# Minibinder variants against the RusA family crossover junction endodeoxyribonuclease

A phenylalanine on a β-strand was the landmark of this site on the target, a RusA family crossover junction endodeoxyribonuclease. The binder was a 69-residue miniprotein. All structures were modelled and all binding outcomes predicted from them, with nothing measured.

Target sequence: MIIEFTIPGNPVGQGRPRFSRHRGYIQTYDPAKSRQYKAMATMRAQRVYSGEPLETPLKITIKAYFGMYKSYTKKKRIACLAGQEVPTKKPDIDNIVKGIMDSLNGVIYHDDKQVIQLVAFKAYAEKPRVEVTVEEIEK

Starting binder: MEMTRKQFDELLKKRGFSPSVIQTFFDAADEIYNGPFAYMSKNEKKTVFYVVSLRDGLFKIDREKIILH

In silico complex, binder last:
């Protein structure tokens, strides 16, 4: 089985836990942007898969496409689209991976321990988005 | 340290990765031209997670996490 979906907009990474000093105790939270992005990812996955969570070994492919700034020159835009320049700014690729995998818990699989292969990368594209593919490993 | 494709392939084989896992990695590397990607593979013996920089055909491991089972 192969499950594919797209999350629109610039990639967003998993938020980091924070500690608050104002209250005199430790408080952890995810930023609202990260939470909203994961909710969108969950919804997009649910649109293409409504069955029971899979129990097989899984492979995930994540293609994170970033938009280019309007201030980029034509030369820079061409280099970005040709893959000669890549997005090196935040979010880091591992934070993107963590956020996407968390959003699929209880939807496509029960636990991300079922994911035994993962490939993810960042690139520029004209239409910013994240393309996600989840495959059952049949070998 | 930067490695050629051949050197990195030999490293993955030395680390005990199966041919199919190595092929998946290089298929992804062939799709992107430059930049960072993340790769994870898990078998009965270990879990390996890499963040790898690909630049002009050279591979550099930016982060490596290996968990022996």
């Amino acid at each position: 089985m192969i499950i594919e979906f797209t999350i629109p907009g610039n990639p967003v990474g998993q938020g980091r836990p924070r500690f608050s000093r104002h209250r005199g105790y430790i408080q952890t939270y995810d930023p609202a942007k990260s939470r909203q992005y994961k909710a969108m990812a969950t919804m997009r996955a649910q649109r293409v898969y409504s069955g029971e969570p899979l129990e097989t070994p899984l492979k995930i492919t994540i293609k994170a496409y970033f938009g280019m700034y309007k201030s980029y020159t034509k030369k820079k835009r061409i280099a970005c689209l040709a893959g000669q320049e890549v997005p090196t700014k935040k979010p880091d690729i591992d934070n993107i991976v963590k956020g996407i995998m968390d959003s699929l818990n209880g939807v496509i699989y029960h636990d991300d321990k079922q994911v035994i292969q993962l490939v993810a990368f960042k690139a520029y594209a004209e239409k910013p988005r994240v393309e996600v593919t989840v495959e059952e490993i049949e070998k | 340290m930067e490695m050629t494709r051949k050197q990195f392939d030999e490293l993955l084989k030395k680390r005990g990765f199966s041919p199919s896992v190595i092929q998946t990695f290089f298929d992804a590397a062939d799709e992107i031209y430059n930049g960072p990607f993340a790769y994870m593979s898990k078998n009965e013996k270990k879990t390996v997670f890499y963040v790898v920089s690909l630049r002009d055909g050279l591979f550099k491991i930016d982060r490596e996490k290996i968990i022996l089972h």

At the start, binder E31, I32 and F37 gathered around that phenylalanine, target F121. The binder's first strand paired with the target through backbone hydrogen bonds from A38, M40 and K42 to target A120, L118 and I116. Binder E31 and R63 formed salt bridges with target K63 and D94, respectively. Each round mutated the incumbent, the best design so far.

## 1. K42H and F49I

With K42H and F49I, predicted binding appeared diminished. Binder K42 had touched target I116 and hydrogen-bonded to the K113 backbone, while F49, in the second strand, had rested against target D94. The variant could not be placed reliably, leaving the cause unclear, and was dropped.

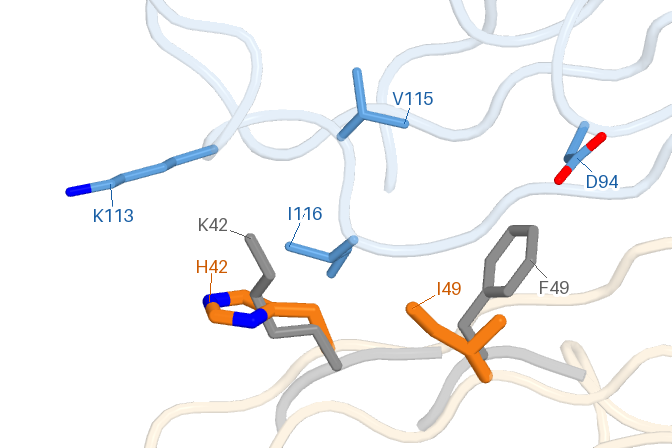
K42H and F49I, with old side chains in gray, new ones in orange, and target D94, K113, V115 and I116 in blue. Only one of the repeated predictions is pictured each time, with dashes for its possible hydrogen bonds; some don't hold up in repeat predictions, and the text doesn't count them.

## 2. M40I

The M40I variant was predicted to bind worse and was set aside. Binder M40 had lain against target V115, I116 and L118. A flexible methionine may fit this hydrophobic patch better than a β-branched isoleucine, though the variant gave no dependable model to check.

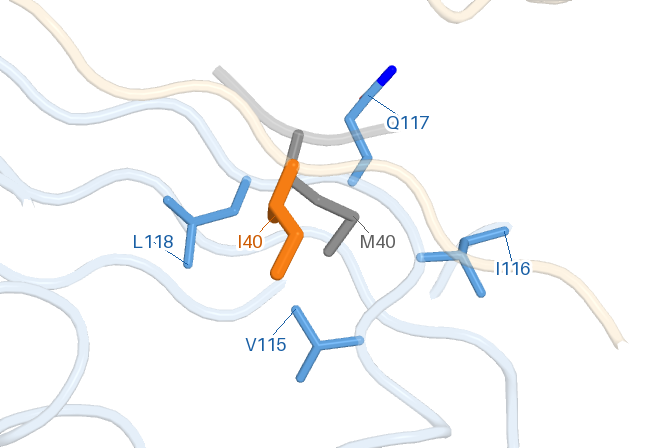
M40I beside target V115, I116, Q117 and L118.

## 3. A38F

For A38F, the prediction was improved binding. The binder's alanine side chain had reached only target I93. Phenylalanine also met D94, V97 and L118 and kept the backbone bond to A120. Covering this largely hydrophobic surface plausibly outweighed losses elsewhere, including binder F49's contact with target D94. A38F was carried forward.

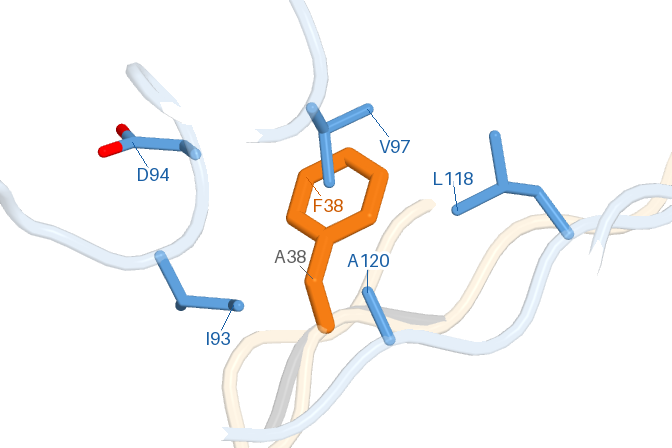
A38F among target I93, D94, V97, L118 and A120.

## 4. F37L and K42R

Together, F37L and K42R improved predicted binding, and both were kept. Binder position 37 moved its contact from target F121 to V119. Farther along the strand, R42 hydrogen-bonded to the target backbone at D112 and V115 as well as K113. Arginine suits clustered carbonyls, but neither mutation was tested alone.

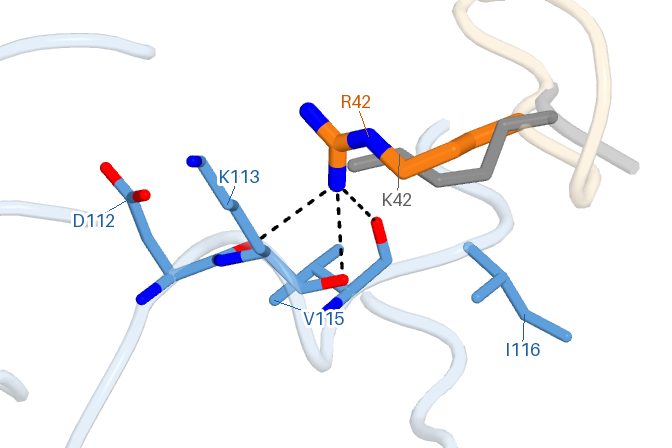
K42R beside target D112, K113, V115 and I116.

## 5. S20L and R42I

The form with S20L and R42I performed far worse than the incumbent in the prediction. Binder I42 kept its contacts with target I116 but lost the hydrogen bonds to D112, K113 and V115, and binder L37 left target V119. Position 20, in the second helix, only grazed target Q117 either way. The cost could not be divided between the mutations, and both were dropped.

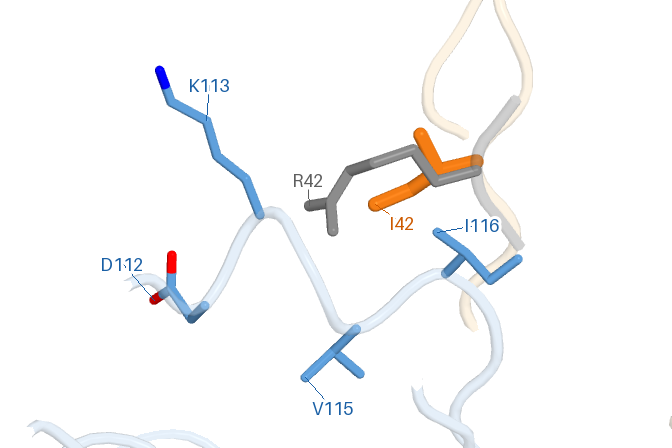
R42I beside target D112, K113, V115 and I116.

## 6. N34E and M40R

The thing to know about N34E with M40R was that it greatly weakened the modelled interaction. Binder loop position 34 lost its hydrogen bond to the target G83 backbone. R40 bonded to the target V115 backbone but gave up methionine's hydrophobic contacts, and binder R42 let go of target D112 and V115. A charge on a nonpolar patch may have contributed, but was not tested separately. The incumbent stayed.

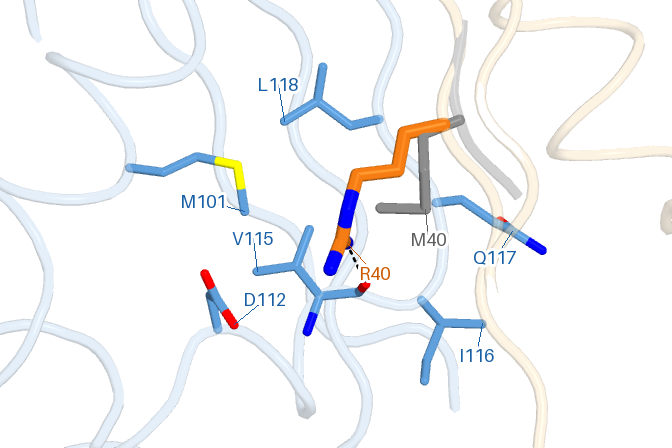
M40R with target M101, D112 and V115 through L118.

## 7. Y39V

In the presence of Y39V, predicted binding appeared greatly enhanced, and the variant became the incumbent. Tyrosine in the binder's first strand had leaned on target V119, whereas valine only brushed L118 and V119. Binder A28 and L37 also lost contact with V119, but S18 gained a hydrogen bond to target Q117, and S20 and T24 to target K59. The smaller, strand-favoring residue perhaps let the second helix settle differently.

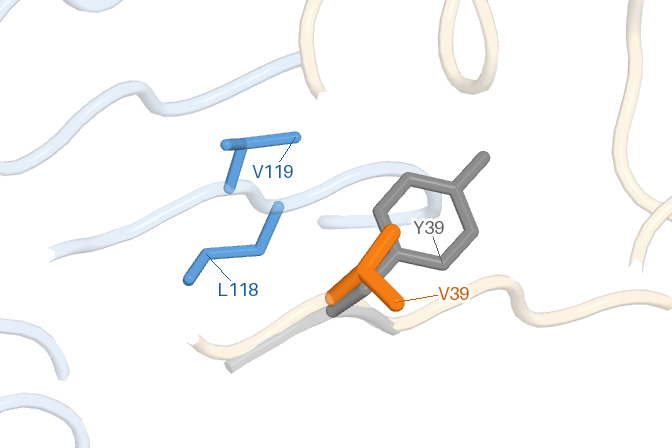
Y39V beside target L118 and V119.

## 8. E31D

The E31D variant was expected to bind worse and was not kept. From the second helix, binder E31 had formed a salt bridge with target K63, hydrogen-bonded to Y65 and touched F121. Aspartate held no lasting contact, which suggested that the same charge on a shorter side chain could not reach.

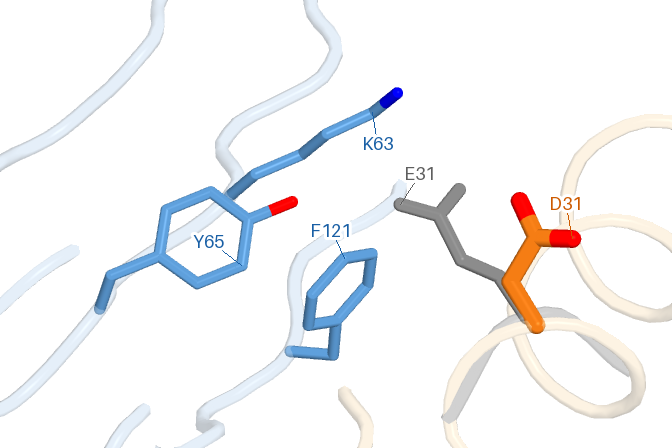
E31D with target K63, Y65 and F121.

## 9. R42A

For R42A, predicted binding was essentially unchanged, and the incumbent kept arginine. Alanine lost the contacts with target K113 and V115 but still touched I116 and bonded to its backbone. In this background, arginine's longer reach seemed dispensable.

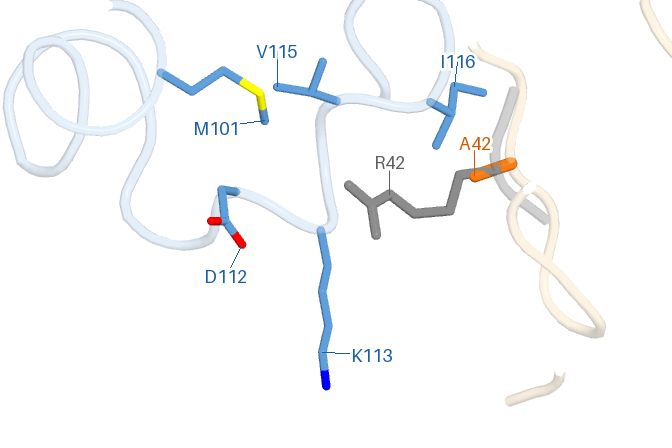
R42A with target M101, D112, K113, V115 and I116.

## 10. F38A

F38A made little difference to computed binding, and F38 stayed. The reversion gave up target D94, V97 and L118, while binder F49 returned to D94. That may have compensated, although F49 had also made this contact before round 3. The ring's value apparently depended on the rest of the binder.

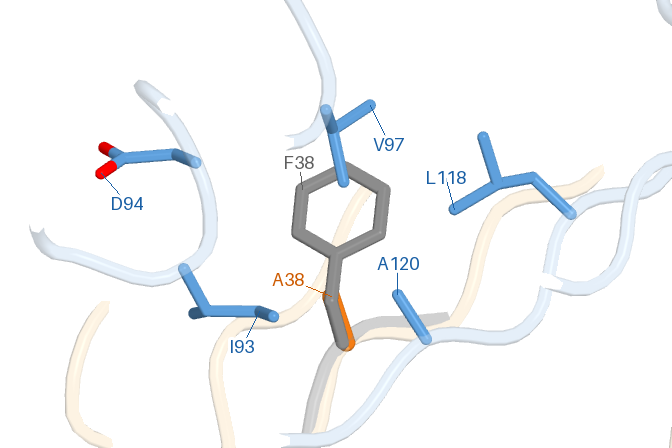
F38A among target I93, D94, V97, L118 and A120.

## 11. S18Y

The S18Y form was predicted to perform on a par with the incumbent, which stayed. This binder loop position traded its hydrogen bond to target Q117 for packing against I116, Q117 and K139. Binder S20 left target K59 and, along with V21, bonded to Q117, so gains and losses may have cancelled.

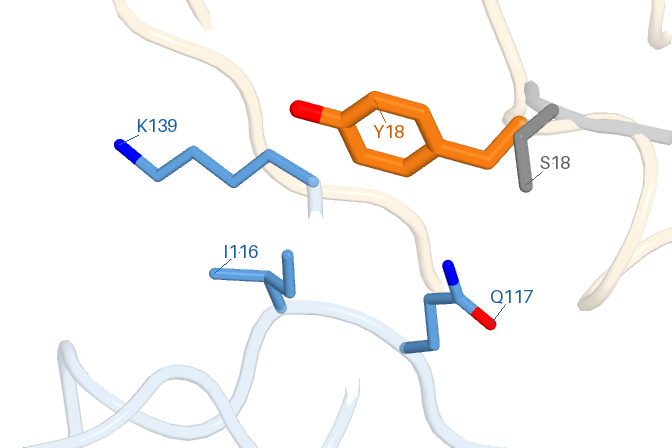
S18Y near target I116, Q117 and K139.

## 12. E31Y and G35P

Combining E31Y and G35P sharply weakened the predicted interaction, and both were discarded. Binder Y31 still touched target F121 but lost K63 and Y65. P35, at the start of the first strand, skimmed target V86, F121 and K122, and neighboring N34 lost its bond to target G83. The missing carboxylate, proline's constrained backbone or both could have been responsible.

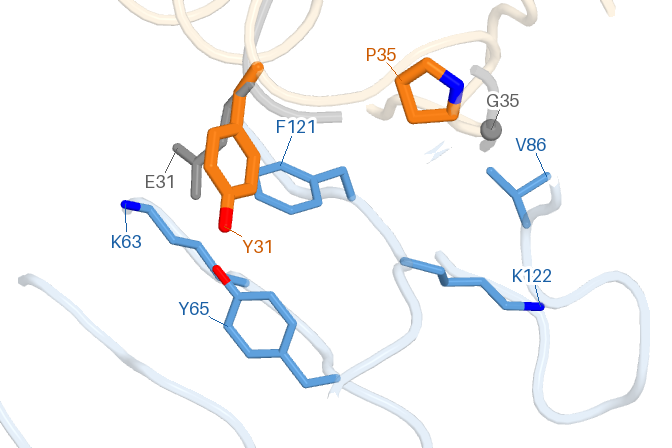
E31Y and G35P with target K63, Y65, V86, F121 and K122.

## 13. R55V

With R55V, modelled binding appeared unaffected. Neither residue at this position in the binder's second strand made a persistent target contact, which probably explained the tolerance. R55 was retained.

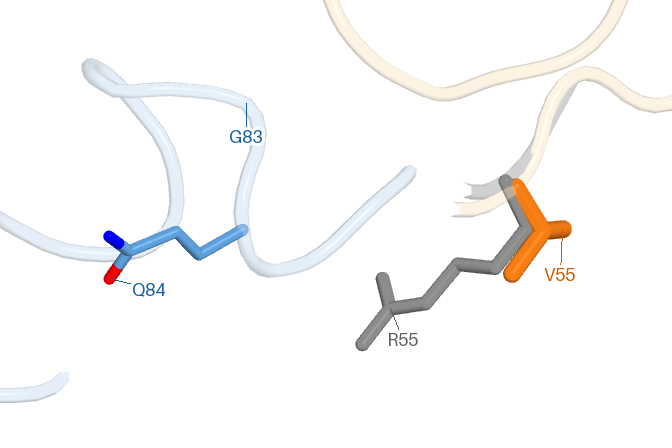
R55V with target G83 and Q84.

## 14. P36L and R42K

The variant with P36L and R42K was computed to bind worse and was dropped. In the binder's first strand, L36 kept the backbone bond to target K122 but lost proline's packing there. K42 held target I116 but lost K113 and V115. Since alanine had tolerated similar losses at position 42, suspicion fell on P36L, though it was not isolated.

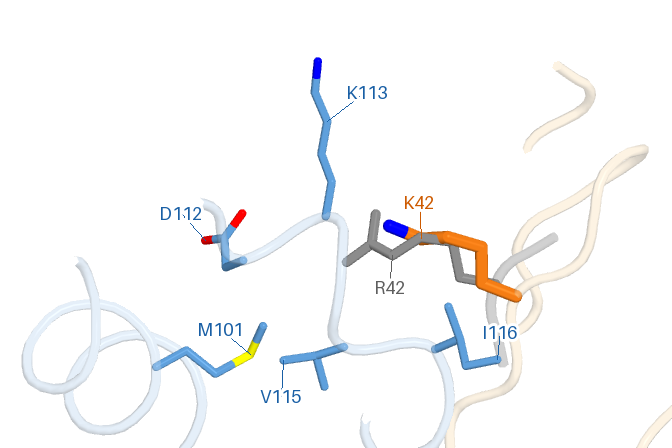
R42K with target M101, D112, K113, V115 and I116.

## 15. T24W

For T24W, the prediction was roughly unchanged binding. Binder T24, in the second helix, had touched target V119 and hydrogen-bonded to K59. Tryptophan spread across K59 through T61 and Q117 through V119, bonding to T61 instead. Binder S18, S20 and F25 lost contacts, perhaps offsetting the wider coverage. T24 stayed.

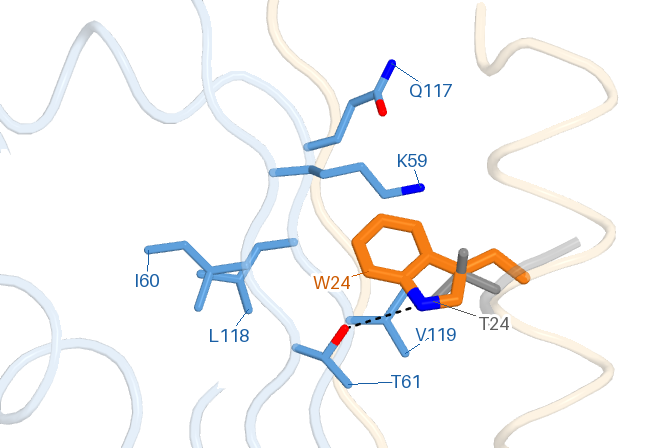
T24W with target K59, I60, T61, Q117, L118 and V119.

## 16. Y33H

Y33H made no appreciable difference to predicted binding and was not adopted. Both rings in this binder loop only glanced off target A82, consistent with a peripheral position.

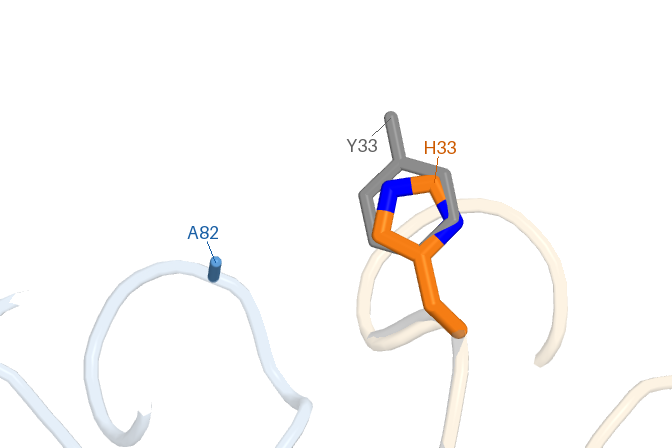
Y33H near target A82.

## 17. S20Q and R55Y

The form with S20Q and R55Y performed about as well as the incumbent in the prediction. Binder Q20 lost serine's hydrogen bond to target K59, remaining in faint contact with K59 and Q117, and position 55 still had no stable partner. The bond seemed expendable, and neither mutation was kept.

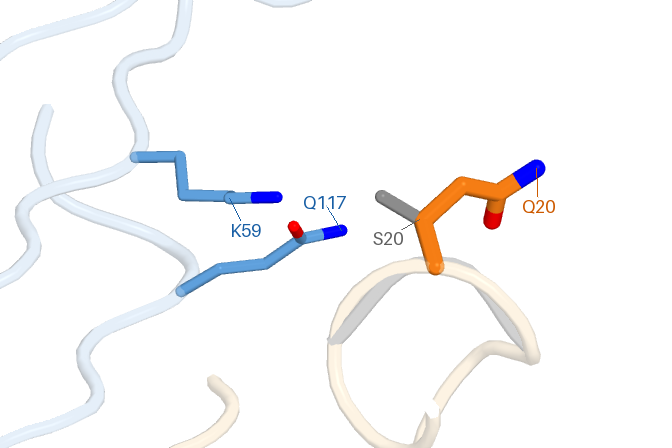
S20Q near target K59 and Q117.

## 18. I32F and F38V

Pairing I32F with F38V greatly weakened the modelled interaction, so the incumbent stood. In the second helix, binder F32 extended beyond target F121 to Y65 and A123, while E31 lost its contacts with Y65 and F121. Binder V38 kept target I93 and L118 but lost D94 and V97. Alanine's tolerance at position 38 pointed toward F32 crowding E31, though a cost specific to valine remained possible.

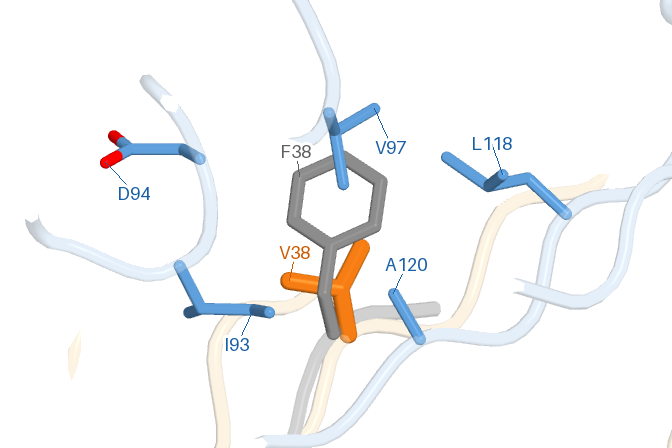
F38V among target I93, D94, V97, L118 and A120.

## The best design and what the predictions favored

The best design came from round 7. It carried F37L, A38F, Y39V and K42R and was predicted to bind far better than the start, with a confidently modelled interface.

Final binder: MEMTRKQFDELLKKRGFSPSVIQTFFDAADEIYNGPLFVMSRNEKKTVFYVVSLRDGLFKIDREKIILH

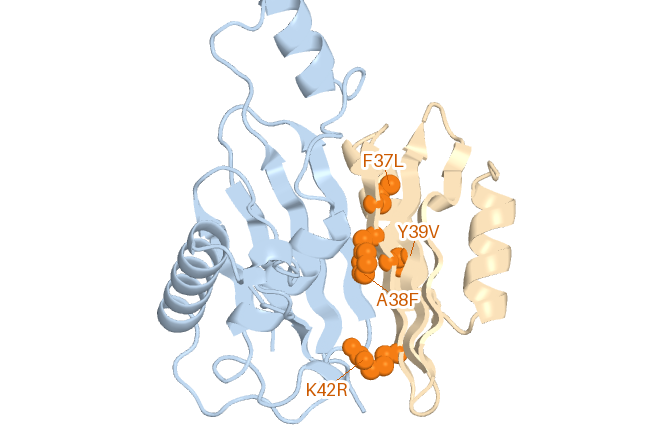
The final complex, with the target in pale blue, the binder in pale orange, and side chains that differ from the start as orange spheres.

The predictions favored a binder strand whose positions 36, 38, 40 and 42 paired with the backbone of target K122, A120, L118 and I116. They preferred flexible, nonpolar methionine at 40 and compact valine over tyrosine at 39. Phenylalanine at 38 helped early, and arginine at 42 arrived in an improving pair, but either could later become alanine with little predicted effect. On the second helix, they favored glutamate at 31, long enough to reach target K63 and Y65, with binder I32 and L37 against target F121. Binder R63's salt bridge to target D94 remained in the final design but was never tested.

Binder positions 18, 24, 33 and 55 tolerated the substitutions tried, as 20 did glutamine. The predictions argued directly against isoleucine at 40 and aspartate at 31. They also disfavored K42H with F49I, S20L with R42I, N34E with M40R, E31Y with G35P, P36L with R42K, and I32F with F38V, though only as pairs.